# A nanobody against an HxlR family regulator

The starting design is a 122-residue nanobody that gathers its three CDR loops around one helix end and the adjoining loop of its target, a DNA-binding HxlR family transcriptional regulator from Actinomycetes.

Target sequence: MLSGKWTAMLVRELLCGPLRFGELRAALGNPSAKTLTDRLRALEHDGVLTRTLYPEIPPRVEYELTERGRELWPVLTALHDWGVGHPRA

Starting nanobody: QVQLQESGGGLVQAGGSLRLSCAAAGRTDSIIIMGWFRQAPGKEREFVGTMGVSNGRTYYADSVKGRFIISRDNAKNTVYLQMNSLKPEDTAVYYCAAGGYFSRKPEKYQYWGQGTQVTVSS

Structure prediction before any mutation:
Amino acid sequence: MLSGKWTAMLVRELLCGPLRFGELRAALGNPSAKTLTDRLRALEHDGVLTRTLYPEIPPRVEYELTERGRELWPVLTALHDWGVGHPRA
Amino acid sequence: QVQLQESGGGLVQAGGSLRLSCAAAGRTDSIIIMGWFRQAPGKEREFVGTMGVSNGRTYYADSVKGRFIISRDNAKNTVYLQMNSLKPEDTAVYYCAAGGYFSRKPEKYQYWGQGTQVTVSS
Repeated sequence: MLSGKWTAMLVRELLCGPLRFGELRAALGNPSAKTLTDRLRALEHDGVLTRTLYPEIPPRVEYELTERGRELWPVLTALHDWGVGHPRA
Repeated sequence: QVQLQESGGGLVQAGGSLRLSCAAAGRTDSIIIMGWFRQAPGKEREFVGTMGVSNGRTYYADSVKGRFIISRDNAKNTVYLQMNSLKPEDTAVYYCAAGGYFSRKPEKYQYWGQGTQVTVSS
């Protein structure tokens, strides 16, 4: 089950290109490593992003949106826009 | 609708430098990524590098990494490509591109400039 808030934030940060774990963590306000790891694992399982190991020295791990993941951004934006209306007295 | 205008192309000796500019106009608030592609004669258009509009992060093709630098002005509507240590293999038409997300594939970008010729002589 994807959290809507974390999903939208992660997708938005990755629109500009691949990021490493520490870069994502910093961009999201330094959530716990466990929290971020769990959310990235869920998104990978759902096909929203990929995790790629580059066998350099030292190894480099990057997270990048899939085509399916990029398609989520308009959907998440549309849901937010639809739901933002507050009753005005 | 976004309009992109490249400038700065020309003829330069191998080992020299050249700076390209790309000015964006129109409805630029939807642009997430701006960057550069190039096309040498008889070859397909290839990725050179990009910059994320919101985070300023840059990504480069391996063939230009360390030699080319993408930067922008404070208004964030103009992106530059500083090309250093130029080689004859860098000869190409250079295109500015903009779109809604990062990709190394030219077909994923919605907006393109008309291109500017860069020729590197030995």

Numbering runs sequentially along each chain, without an antibody scheme. All structures and binding outcomes here are computed estimates, and none has been measured.

The binder's I33 and N55 rest on target C16, Y59 and F102 cover G17 and P18, and Y101 lies against L15 and R70. Binder R57, R104 and K108 form salt bridges with target E23, E64 and E67, respectively. Each trial changes the binder and is compared with the incumbent, the best design so far.

## CDR1 and CDR2 beside the helix

Take D29→S, I33→V and S54→W. D29 has no steady contact, I33 packs on target C16, and S54 grazes it. Will this variant bind worse? No, it is predicted to bind better, and becomes the incumbent. S29 stays free, V33 keeps C16, and W54 covers both R12 and C16. Binder N55 gains a hydrogen bond to E13, while R104 loses its salt bridge. The broad indole plausibly helps, though no change is isolated.

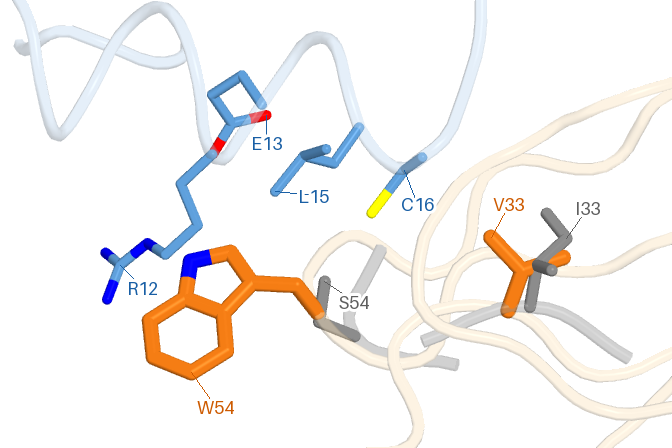
I33→V and S54→W near target R12, E13, L15 and C16, with old side chains gray, new ones orange and target residues blue. Throughout, dashed lines are the polar contacts of just the one model drawn; a bond that most other predictions lack is treated as absent in the text.

## The loop from C16 to P18 and its flanks

Y59 packs on target G17 and P18 and hydrogen-bonds to the P18 backbone; Y101 leans on L15 and R70. Before Y59→D with Y101→S goes on an order sheet, does it hurt? Yes, predicted binding suffers greatly. No reliable pose emerges, perhaps because small polar groups cannot replace the rings' packing.

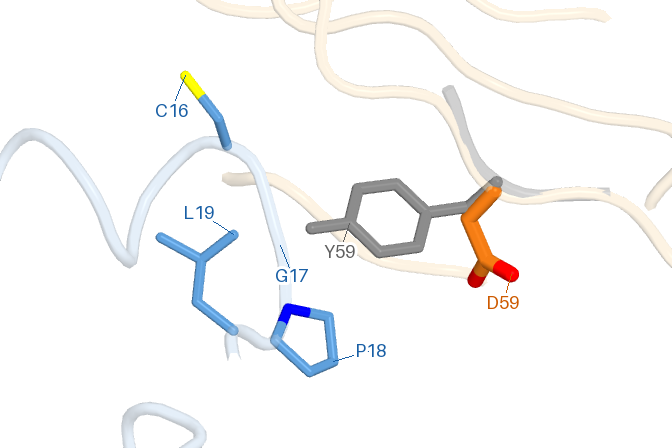
Y59→D near target C16 to L19, overlaid on the incumbent's pose.

Now consider Y101→F, beside target L15 and R70, with F102→P. F102 covers C16, G17 and P18 and shares a backbone hydrogen bond with L15. Upgrade or downgrade? A large predicted downgrade. The complex is uncertain, and proline is the likelier cause, since it lacks both an aromatic ring and a backbone NH.

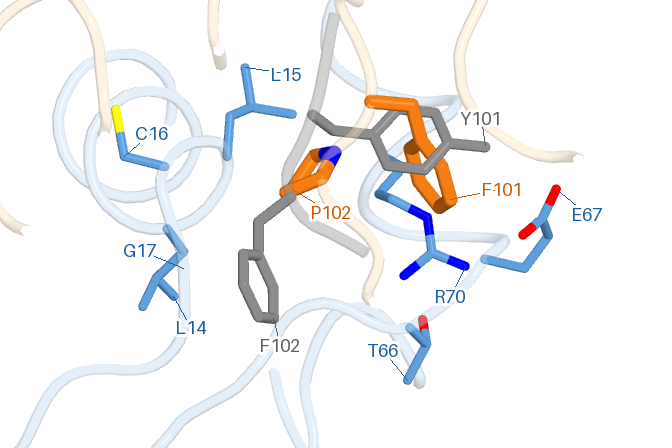
F102→P and Y101→F near target L15, C16 and R70, overlaid on the incumbent's pose.

W54 covers target R12 and C16, N55 hydrogen-bonds to E13 and touches C16, and K108 pairs with E67. Will W54→S, N55→G and K108→E bind worse? Yes, the prediction is worse. S54 only brushes C16, and G55 and E108 hold nothing steadily. Binder Y59 adds a hydrogen bond to the G17 backbone, apparently too little compensation.

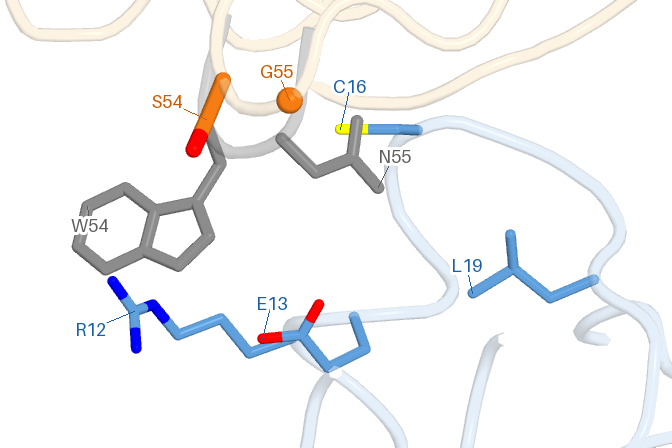
W54→S and N55→G near target R12, E13 and C16.

G52→L enlarges a residue that skims target C16, while Y59→F and F102→I alter the rings over G17 and P18. Does that hurt? Yes, modelled binding falls sharply. The binder finds no convincing placement; leucine may crowd the interface, and phenylalanine lacks tyrosine's hydrogen-bonding hydroxyl.

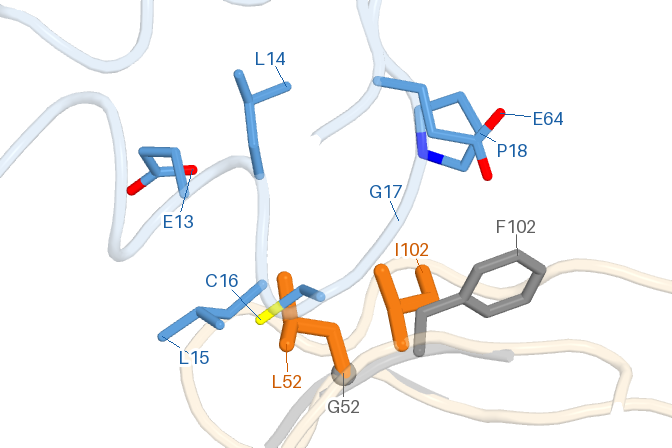
F102→I and G52→L near target C16, G17 and P18, overlaid on the incumbent's pose.

What about N55→D, at the hydrogen bond to target E13, with Y59→N and F102→G over G17 and P18: upgrade or downgrade? A steep computed downgrade, with no dependable pose. Both rings are gone, and aspartate could repel E13.

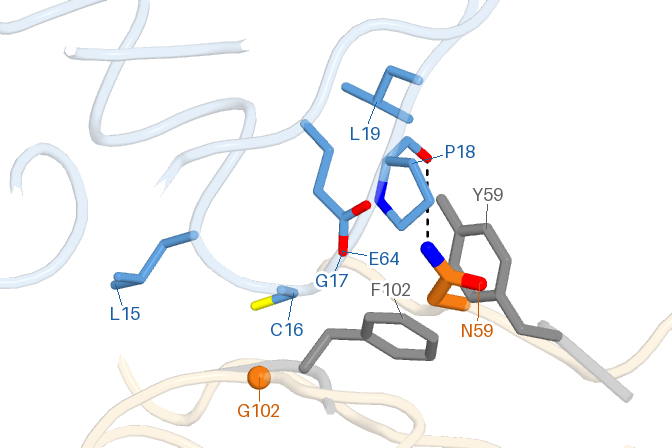
F102→G and Y59→N near target C16, G17 and P18.

## The surface around L15 and C16

R57 packs on target L19 and pairs with E23, while Y101 spans L15 and R70. Will R57→E with Y101→R bind worse? Yes, far worse by prediction. The arrangement is unresolved, but each new charge would face its like, at E23 and R70.

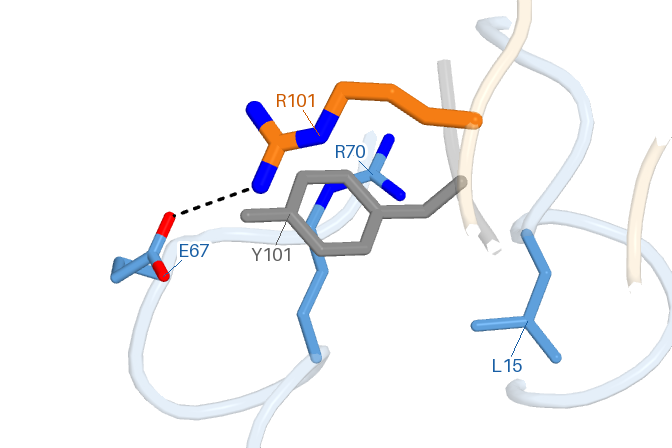
Y101→R near target L15, E67 and R70.

I32 touches target L15, V33 touches C16, and W54 covers R12 and C16. Do I32→F, V33→M and W54→S hurt? Yes, expected binding drops a long way, and no trustworthy pose remains. Serine 54 allowed a pose earlier, so suspicion falls on the CDR1 changes or the combination.

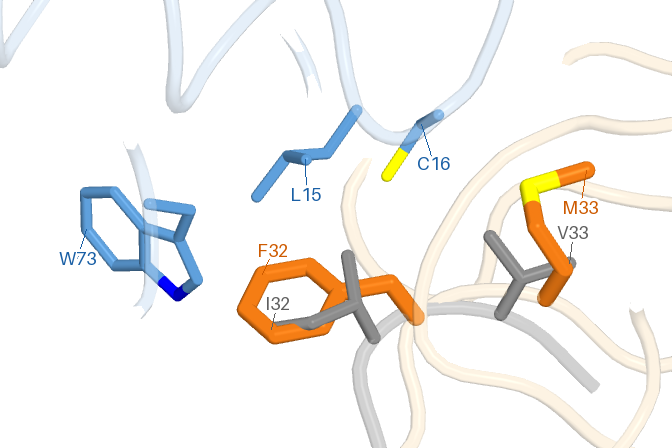
I32→F and V33→M near target L15, C16 and W73.

V53 lightly meets target C16, Y59 holds G17 and P18, and Y101 holds L15 and R70. Are V53→Y, Y59→V and Y101→L an upgrade or a downgrade? A major predicted downgrade. Docking is uncertain, which suggests that hydrophobicity alone may not substitute for the tyrosines' shape and hydroxyls.

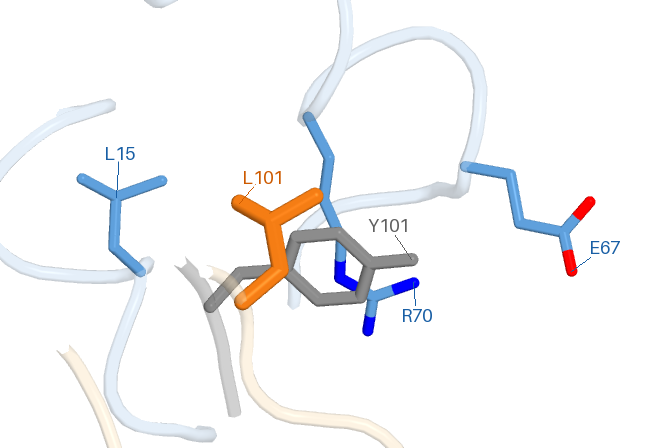
Y101→L near target L15, E67 and R70.

Consider W54→F, against target R12 and C16, with Y59→N and F102→N, over G17 and P18. Will binding be worse? Yes, it is computed to be much worse. The binder has no settled position, plausibly because two small amides leave the target loop uncovered.

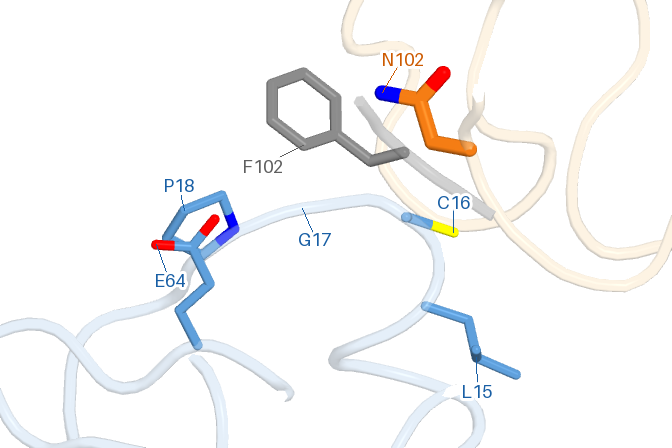
F102→N near target L15 to P18.

V53→I adds a carbon at a glancing contact with target C16, and F102→P alters the residue bonded to L15's backbone. Does this hurt? Yes, predicted binding suffers badly. Again there is no credible pose with proline at 102, which strengthens the case against it without clearing its partner.

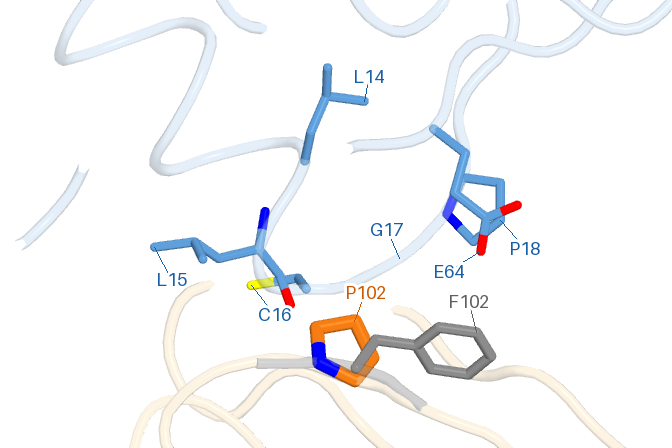
F102→P near target L15 to P18, overlaid on the incumbent's pose.

I32 and Y101 both touch target L15, and G52 sits just off C16. Are I32→V, G52→R and Y101→V an upgrade or a downgrade? A large downgrade in the model, leaving the pose undetermined. The valines probably cover less of L15, while arginine may not fit where glycine does.

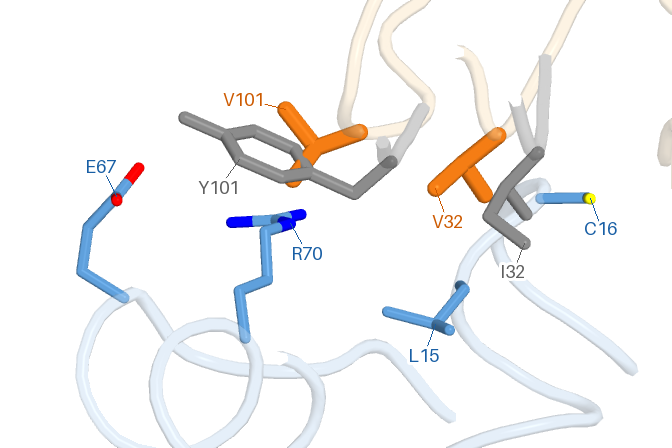
I32→V and Y101→V near target L15, C16 and R70.

V33 and F102 both pack on target C16. Will V33→Y with F102→Y bind worse? Yes, the prediction is far worse, with no firm placement. Position 102 gains only a hydroxyl, so crowding at 33 seems likelier, though either could be responsible.

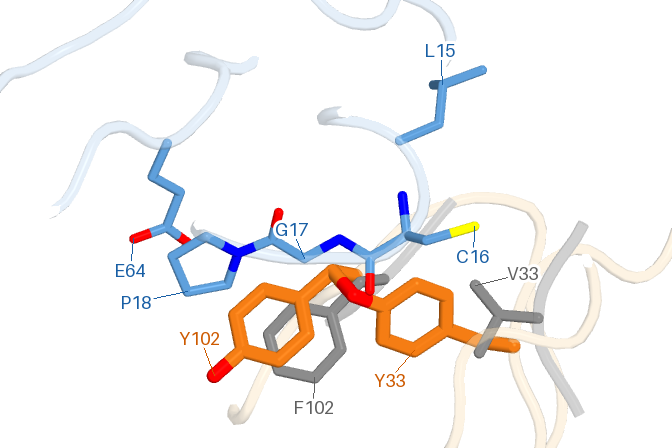
F102→Y and V33→Y near target C16, G17 and P18.

I32 rests on target L15, G52 grazes C16, and F102 covers C16 through P18. Do I32→Y, G52→R and F102→L hurt? Yes, modelled binding falls steeply, and the complex is unresolved. Every enlargement of 52 has accompanied such a loss, hinting at limited room, although each comes with other changes.

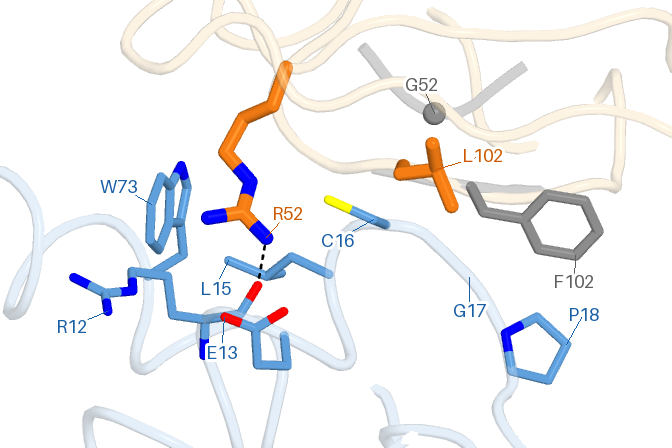
F102→L and G52→R near target E13, L15, C16 and P18.

## The contacts with L15, E23 and R70

R57 pairs with target E23, G100 brushes L15, and Y101 packs on L15 and R70. Are R57→E, G100→V and Y101→Q an upgrade or a downgrade? A large predicted downgrade, though a pose survives. E57 keeps L19 but sits near the like-charged E23, V100 still only brushes L15, and Q101 hydrogen-bonds to R70 but abandons L15. Binder I32 gains C16, W54 gains W73, and Y59 bonds to the G17 backbone. Repulsion and lost packing apparently outweigh these gains.

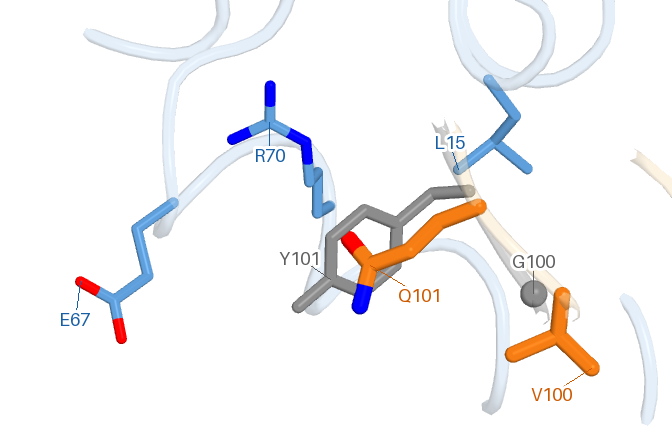
Y101→Q and G100→V near target L15, E67 and R70.

I32 packs on target L15, and V53 makes slight contact with C16. Will I32→W with V53→T bind worse? No, it is predicted to bind better, and becomes the incumbent. W32 keeps L15, reaches R12, L76, T77 and H80, and hydrogen-bonds to T77, while T53 still just skims C16. New hydrogen bonds also join binder S29 to D81, W54 to E13, and N55 to the E13 backbone. Tryptophan probably helps by bridging two helices, though it is not tested alone. Phenylalanine and tyrosine at 32 lack its indole NH, but their poor showing may reflect their companions.

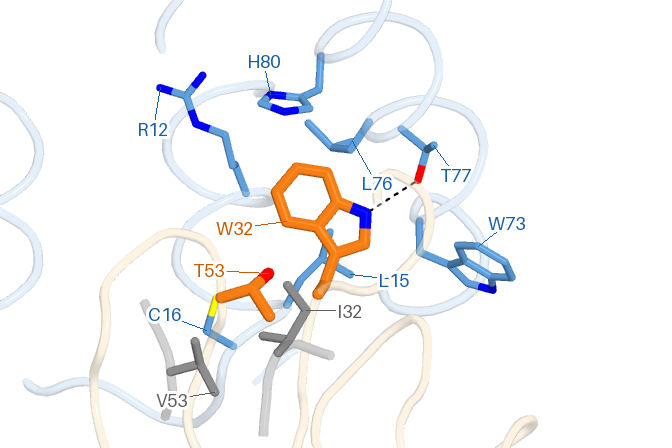
I32→W and V53→T near target R12, L15, C16, L76, T77 and H80.

## What this target wants

That design is the overall best, carrying D29→S, I32→W, I33→V, V53→T and S54→W. Its modelled interface is confident, and it is predicted to bind far better than the start.

Final nanobody: QVQLQESGGGLVQAGGSLRLSCAAAGRTSSIWVMGWFRQAPGKEREFVGTMGTWNGRTYYADSVKGRFIISRDNAKNTVYLQMNSLKPEDTAVYYCAAGGYFSRKPEKYQYWGQGTQVTVSS

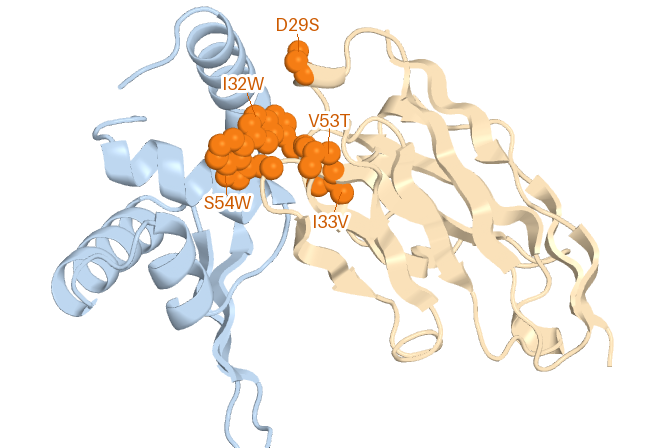
The final complex, with target pale blue, binder pale orange and side chains that differ from the start as orange spheres.

The predictions favor aromatic side chains around a compact center. On the binder, W32 bridges target L15 and the helix bearing T77, W54 covers R12, and Y101 lies against L15, R70 and W73. Y59 and F102 cover G17 and P18 while hydrogen-bonding to the target backbone. Near C16, positions 33, 52 and 53 appear to suit small residues.

At the edges, the predictions favor hydrogen-bonding groups at binder 29 and 55, facing target D81 and E13, and positive charges at 57 and 108, facing E23 and E67. They argue against bulk beside C16, proline at 102, stripping the rings from 59, 101 or 102, and placing like charges together. Because changes always arrive in groups, these preferences for individual positions remain inferences.